Target, a ribosomal-protein-alanine N-acetyltransferase from Rhodobacterales: MSTPEDARPAAGPELDRLAAIHAASFPDHPRPWSAQEIRDILATSGAFLIELPQGFLIGRVLLDEAELLTVAVAPEARRQGIGAALLQGFIAKAALACATTAFLEVASDNAPAQALYARGGWQPAGRRRNYYAPGIDAVVLTRKLLPDNPG

Starting design, a minibinder of 73 residues: MTEVERLWARLEAAFEEFKRGNYRLMDRMLNLIAALGRNPDVDKEALKAFYRRLRRWIWANPVPEPYRSRAQQ

This is the structural model for those sequences.
Amino acid sequence: MSTPEDARPAAGPELDRLAAIHAASFPDHPRPWSAQEIRDILATSGAFLIELPQGFLIGRVLLDEAELLTVAVAPEARRQGIGAALLQGFIAKAALACATTAFLEVASDNAPAQALYARGGWQPAGRRRNYYAPGIDAVVLTRKLLPDNPG
Amino acid sequence: MTEVERLWARLEAAFEEFKRGNYRLMDRMLNLIAALGRNPDVDKEALKAFYRRLRRWIWANPVPEPYRSRAQQ
Repeated sequence: MSTPEDARPAAGPELDRLAAIHAASFPDHPRPWSAQEIRDILATSGAFLIELPQGFLIGRVLLDEAELLTVAVAPEARRQGIGAALLQGFIAKAALACATTAFLEVASDNAPAQALYARGGWQPAGRRRNYYAPGIDAVVLTRKLLPDNPG
Repeated sequence: MTEVERLWARLEAAFEEFKRGNYRLMDRMLNLIAALGRNPDVDKEALKAFYRRLRRWIWANPVPEPYRSRAQQ
């Protein structure tokens, strides 16, 4: 038996840096996560961290399913392909961990994120109306990580 | 009672308590699911169905951060 090594993130200063990026990225909805919350999530089974200098992504693979738990890019570094690179890393890592399906949740008013995900082959899988606020829904997107047989 | 049966009973009990508001049991549930998933004697389709039900419950209820999935740019 062993603890997953990916569930032990960097020391406290690194967690503070991740929390600062997250807070700058999510000032309203969803709310930002604290350094402690990031540490706790990364300690759970199947969790993993992908870091780039100005952004990060936390995902989880459990059984045959991957979840994108959060992705954050420093506001001054946006529109430089960092989000797309993090997302590609998530897809690659999830597929390597034998996940066949991935899920994420995105606010209906986040048009840039939804456009990024649509270009990446993500498709709608559910919607909860007014979840974040009146008129702001939660949209669940899904993506296959292994090709179907072309029929 | 087998080890698989004990793990299932613990998982089901943790989920019921989680639904009553004890959200810190999330880590325990994820660890139990992972342990069951590594056991070759476990009905993997039943386990996947349980995990989907857990996710759908979290989705449908006012579970606080950070226990809900989040993705933003």

The site spans target strands and loops, where hydrophobic Leu62 and Leu63 lie beside acidic Asp64, Glu65 and Glu67, with Phe103, Glu105, Arg128 and Val140 nearby. The binder initially meets the target with its second and third helices and its C-terminal tail.

All structures and effects on binding described here come from computational prediction, not from laboratory measurement. Each step edits the best binder so far, called the parent sequence.

## Step 1

Arg55Asn + Arg70Leu + Ala71Lys gives much lower predicted affinity. On helix 3, position 55 loses its salt bridge to target Glu65. In the tail, positions 70 and 71 lose backbone hydrogen bonds to target Leu69, Thr70 and Glu105. With both regions disturbed, no single edit can be blamed.

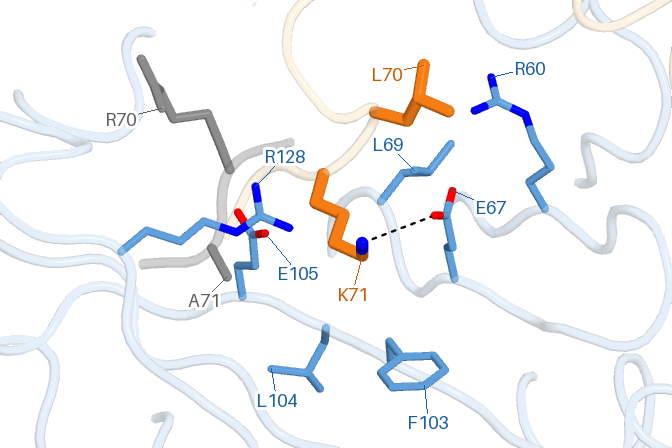
Arg70Leu + Ala71Lys near target Arg60, Glu67 and Glu105, with old side chains gray, new ones orange and target residues blue. Here and below, any dashes link polar atoms that lie close in one sampled model; only those that persist from model to model count as bonds in the text.

## Step 2

With Gly37Glu + Trp59Leu + Arg70Leu, predicted affinity decreases sharply. The binder's new Glu37 hydrogen-bonds to the backbone of target Leu63. However, leucine at 59 keeps only target Arg128 from the broad patch that tryptophan covers, and position 70 gives up its salt bridge to target Glu105.

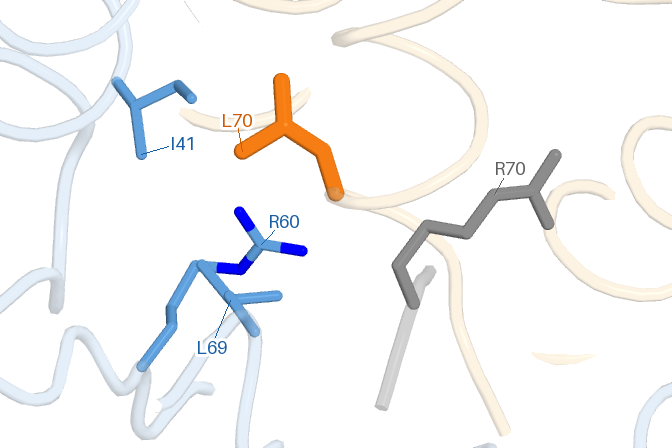
Arg70Leu with target Ile41, Arg60 and Leu69.

## Step 3

Arg52Tyr + Gln72Met lowers predicted affinity. The tyrosine rests against target Glu65 but removes a positive charge beside that acid. The methionine stays against target Phe26 and Pro30, without glutamine's hydrogen bond to target Asn110. Either loss could matter.

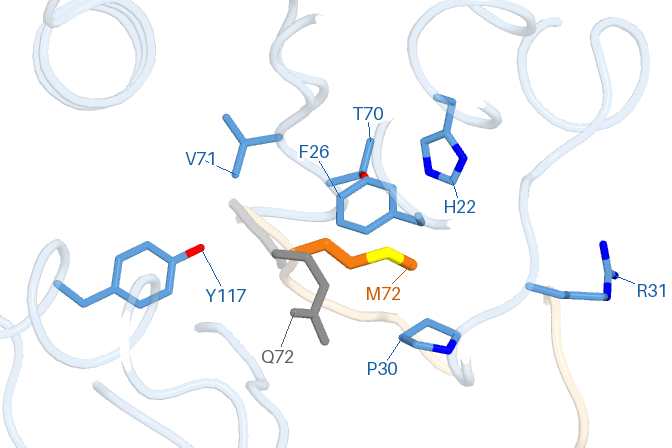
Gln72Met with target Phe26 and Pro30.

## Step 4

For Ala60Pro + Gln73Asp, predicted affinity is far lower. In the parent sequence, the backbone of Ala60 bonds to target Arg128 and Gln73 touches target Leu116. The variant cannot be placed reliably, so its contacts are unknown. Proline lacks a backbone amide hydrogen and may distort the end of helix 3.

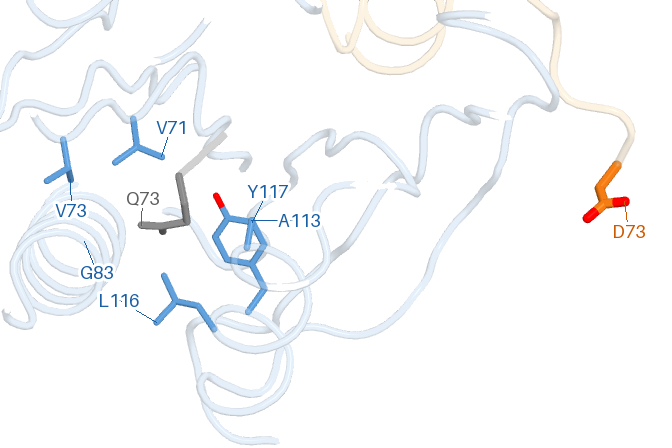
Gln73Asp, overlaid on the parent's pose, near target Ala113, Leu116 and Tyr117.

## Step 5

Arg68Ser + Arg70Leu leaves predicted affinity about the same. Serine preserves the hydrogen bond to target Tyr131, while leucine trades arginine's extensive network for contact with target Glu67. That network may be dispensable, or the serine edit may offset its loss.

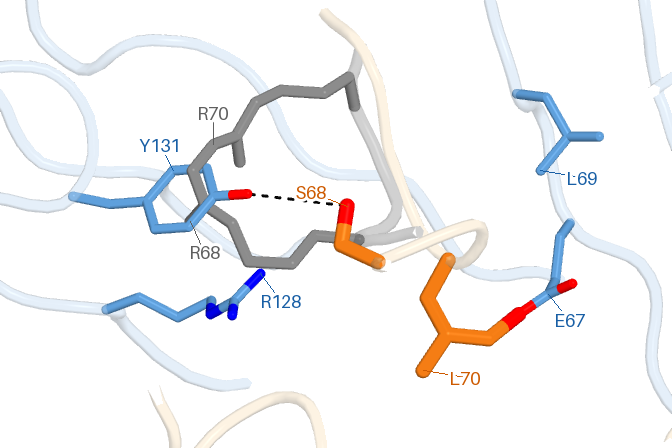
Arg68Ser + Arg70Leu with target Glu67 and Tyr131.

## Step 6

After Gly37Val + Tyr51Glu + Gln72Thr, predicted affinity decreases greatly, and no dependable binding arrangement emerges. The parent's Tyr51 lies on target Leu62 and Leu63 and hydrogen-bonds to target Glu67. Glutamate seems poorly suited to such hydrophobic and acidic neighbours, although its effect is not isolated.

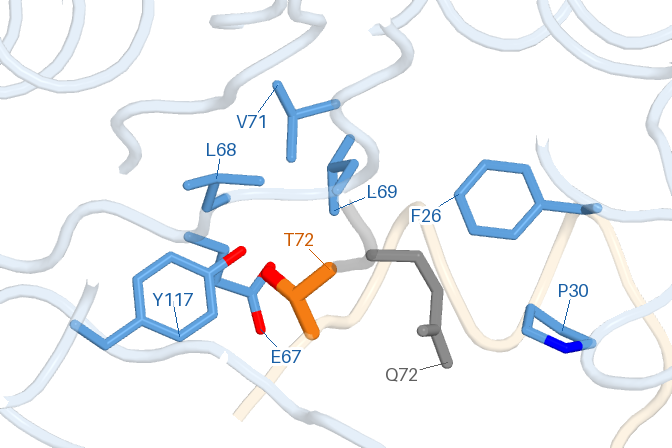
Gln72Thr, overlaid on the parent's pose, near target Phe26 and Pro30.

## Step 7

Arg52Gln + Pro66Asn yields lower predicted affinity. The glutamine hydrogen-bonds to target Glu65 but carries no charge. In the tail, asparagine keeps proline's contacts with target Trp33 and Glu37 and loses target Ile41. Lost charge and a more flexible tail are both plausible costs.

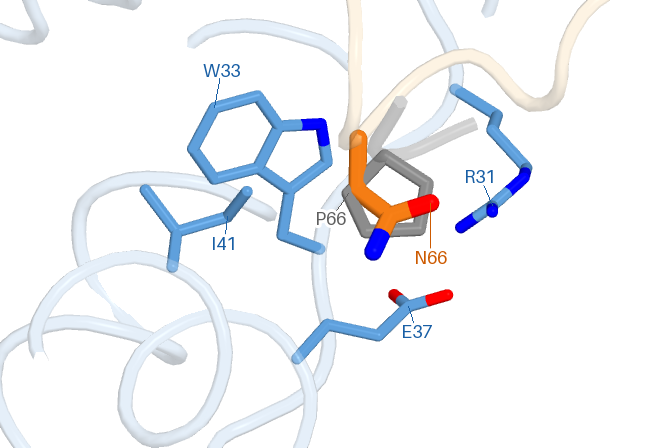
Pro66Asn with target Trp33, Glu37 and Ile41.

## Step 8

Trp59Glu alone decreases predicted affinity. The tryptophan, near the end of helix 3, covers target Glu105, Arg127, Arg128, Ala138 and Val140. Glutamate packs only against target Arg128 and brings negative charge close to target Glu105, suggesting a penalty from repulsion, reduced packing or both.

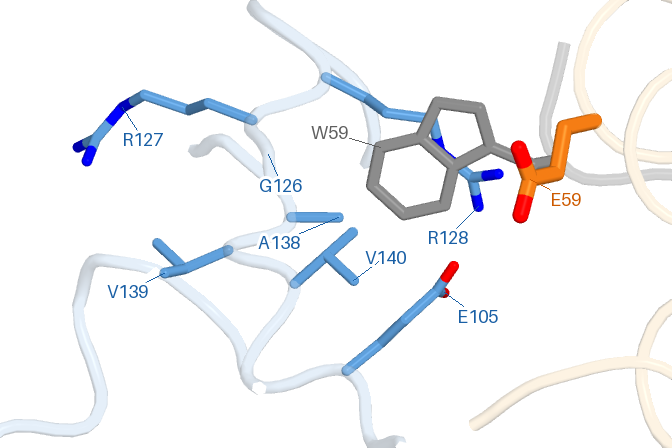
Trp59Glu with target Glu105, Arg128 and Val140.

## Step 9

With Trp59Glu + Ala71Gly, predicted affinity is again lower. The glutamate only grazes the tryptophan's patch, while glycine retains the backbone hydrogen bond to target Glu105. Given step 8, the edit at 59 could account for the result.

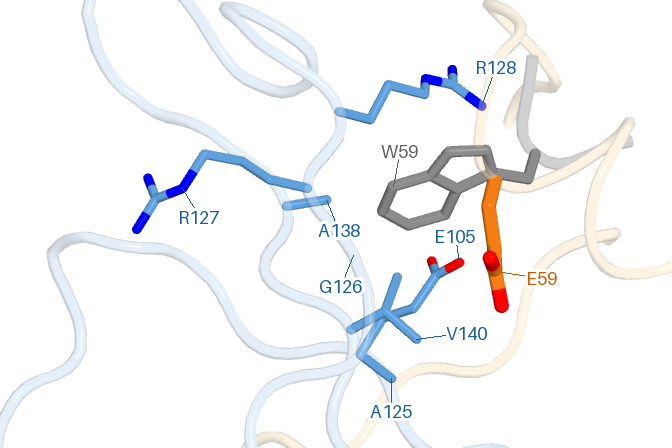
Trp59Glu beside target Glu105, Arg128, Ala138 and Val140.

## Step 10

Asn31Leu + Gln73Glu lowers predicted affinity. On helix 2, leucine's side chain cannot reproduce asparagine's hydrogen bond to target Ser45. The binder's terminal residue also lets go of target Leu116, so the cost could arise at either position.

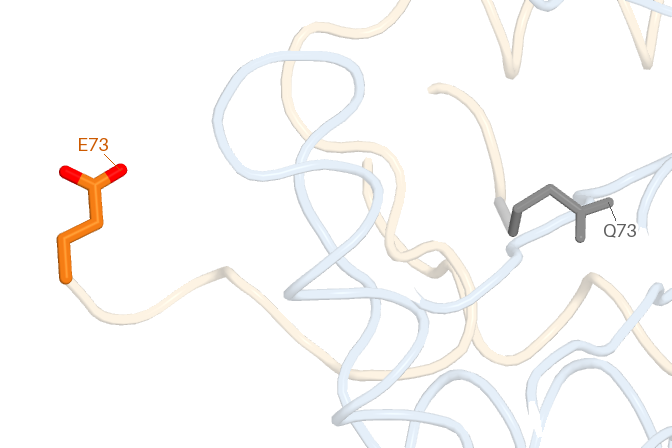
Gln73Glu, with no target residue near enough to draw.

## Step 11

Under Asn31Thr + Trp59Asp + Glu65Gln, predicted affinity decreases. Binder positions 31 and 65 lose hydrogen bonds to target Ser45 and Trp33, respectively. The aspartate forms a salt bridge with target Arg128, but it also approaches target Glu105 and replaces little of tryptophan's packing.

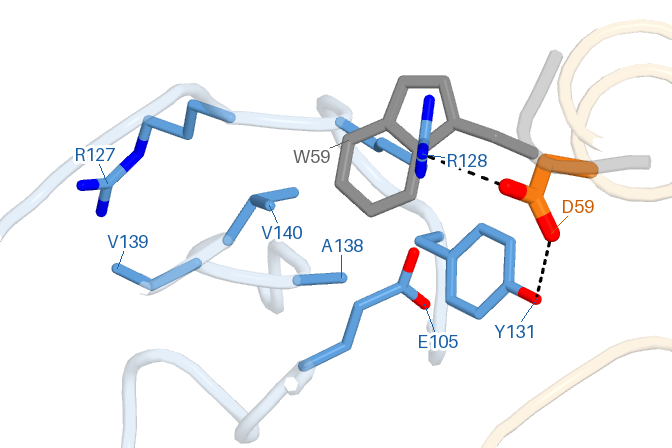
Trp59Asp with target Glu105, Arg128 and Val140.

## Step 12

Arg68Met increases predicted affinity and is carried forward. The arginine's hydrogen bond to target Tyr131 disappears, and methionine finds no lasting partner, so local contacts do not explain the gain.

The binder shifts, however. It sheds some contacts, while Tyr51 reaches target Glu65, Arg55 adds a salt bridge to target Glu67, and Trp59 meets target Phe103. Removing the tail's arginine may let helix 3 settle more favorably.

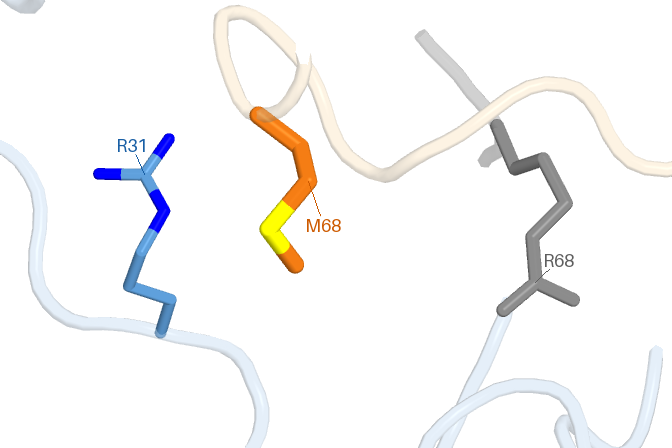
Arg68Met near target Arg31.

## Step 13

For Ala34Gly + Tyr67Trp, predicted affinity is higher, and both edits join the parent sequence. Position 34 only brushes target Ser45 and Leu62, before and after. The tryptophan stays against target Ile41 but drops tyrosine's other contacts. Elsewhere, a hydrogen bond to target Arg128 appears and one to target Ser45 disappears, leaving no clear explanation.

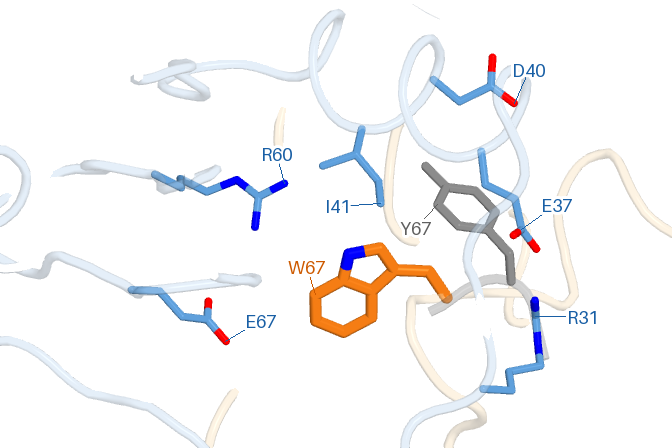
Tyr67Trp with target Glu37, Asp40 and Ile41.

## Step 14

Leu30Ile + Arg52Glu + Arg70His makes predicted affinity much lower. Isoleucine preserves the packing against target Arg60 and Leu62, and binder position 70 has little contact left to lose. The likeliest cause is the charge reversal at 52, which puts an acid beside target Glu65.

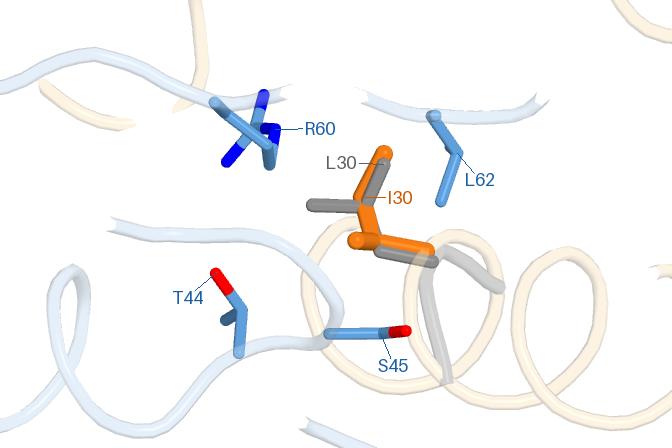
Leu30Ile with target Thr44, Arg60 and Leu62.

## Step 15

With Met68Ser, predicted affinity is essentially unchanged, so methionine stays. It only skims target Arg31, and serine makes no persistent contact. This suggests that step 12 owes more to removing arginine than to adding methionine.

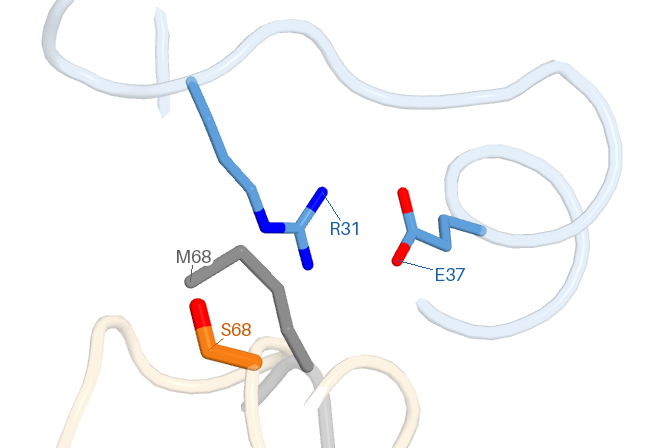
Met68Ser near target Arg31 and Glu37.

## Step 16

Arg55Asn by itself decreases predicted affinity steeply. Asparagine still touches target Phe103, but this shorter, neutral side chain cannot form arginine's salt bridges to target Glu65 and Glu67. Backbone hydrogen bonds to target Arg128 also vanish. Binder Arg55 appears to anchor helix 3, which may help explain step 1.

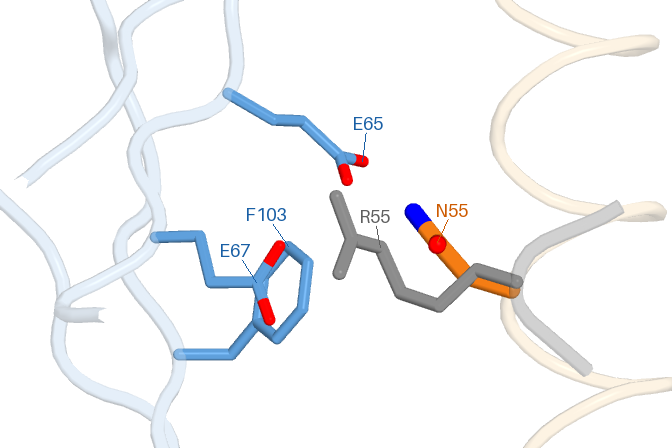
Arg55Asn with target Glu65, Glu67 and Phe103.

## Step 17

Gly37Glu + Leu47Ala + Trp67Tyr gives higher predicted affinity and becomes the parent sequence. Where glycine hardly reaches target Leu63, glutamate packs against it and bonds to its backbone. Alanine keeps position 47 on the same leucine, while the restored tyrosine has no stable contact.

The binder also shifts, and its Asn31 regains the hydrogen bond to target Ser45. A firmer hold by helix 2 is plausible, but the edits cannot be credited separately, and Gly37Glu does not rescue the combination in step 2.

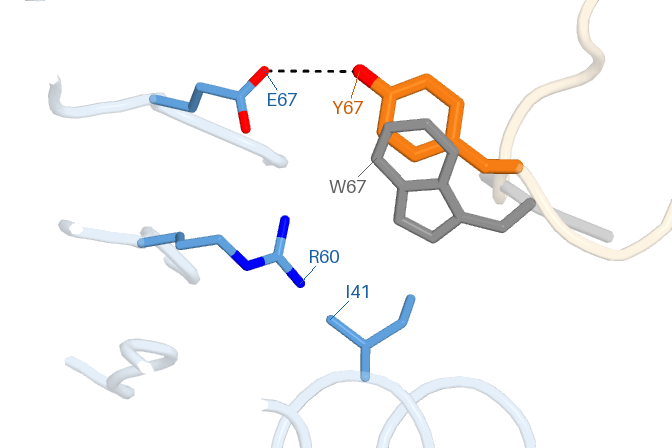
Trp67Tyr near target Ile41, Arg60 and Glu67.

## Step 18

After Asp27Tyr + Trp59Arg + Met68Ser, predicted affinity holds about level, and the edits are not kept. Tyrosine extends position 27's contact from target Thr44 to Asp40 and Ile41, and serine bonds to target Arg128. Arginine retains tryptophan's packing against target Phe103 and Val140, so position 59 may accept a long side chain without an aromatic ring.

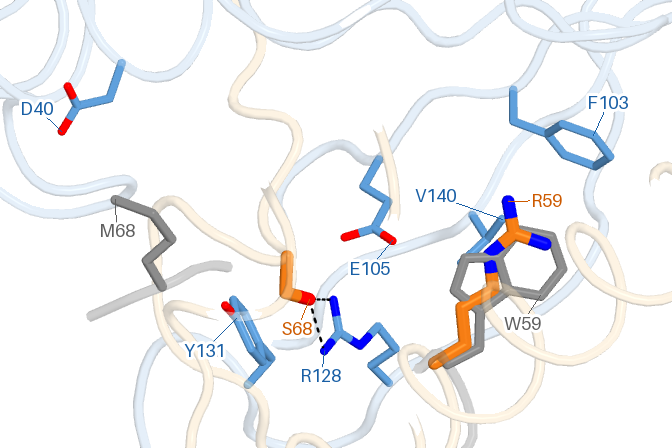
Trp59Arg + Met68Ser with target Phe103, Arg128 and Val140.

## Step 19

With Arg52Glu alone, predicted affinity is far lower. The parent's Arg52 forms a salt bridge with target Asp64, whereas glutamate finds no steady partner. The binder moves, and its Arg55 loses the bridge to target Glu67. The acidic patch probably favors positive charge at 52, consistent with steps 3, 7 and 14.

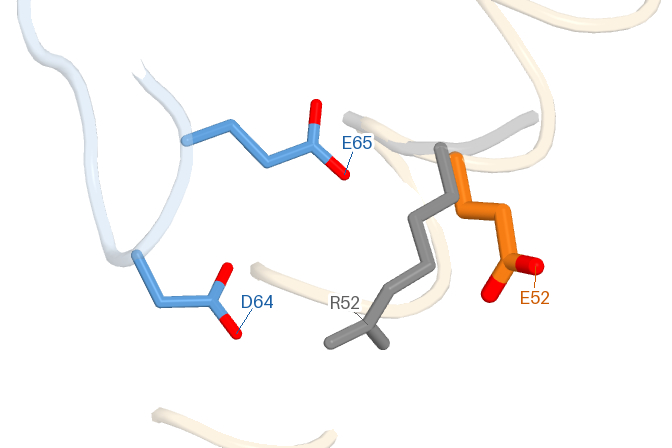
Arg52Glu with target Asp64 and Glu65.

## The resulting design

The best design comes from step 17: MTEVERLWARLEAAFEEFKRGNYRLMDRMLNLIGALERNPDVDKEAAKAFYRRLRRWIWANPVPEPYMSRAQQ

It differs from the start by Ala34Gly + Gly37Glu + Leu47Ala + Arg68Met. Its predicted affinity is much higher, and its interface is modelled with confidence.

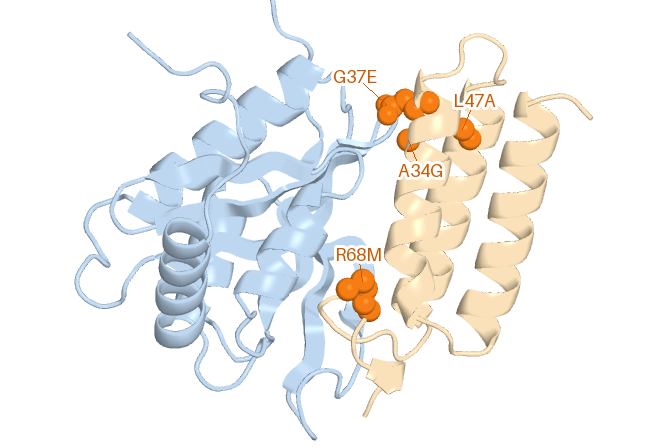
The final complex, with the target pale blue, the binder pale orange and side chains that differ from the start as orange spheres.

## What this target wants

The predictions favor positive charge on helix 3, with Arg52 facing target Asp64 and Arg55 facing target Glu65 and Glu67. Position 59 appears to need a large side chain over target Phe103 and Val140.

Other preferences rest on contacts and combined edits, so they are less certain. Binder Leu30, Ile33 and Tyr51 supply hydrophobic packing around target Leu62 and Leu63, while binder Asn31 and Glu37 supply hydrogen bonds to target Ser45 and the Leu63 backbone. In the tail, methionine or serine is preferred to arginine at 68, and extensive contacts are a poor guide to predicted affinity.

The predictions argue against acids at binder positions 52 and 59, and against losing Arg55. More tentatively, they disfavor glutamate at 51 and proline at 60.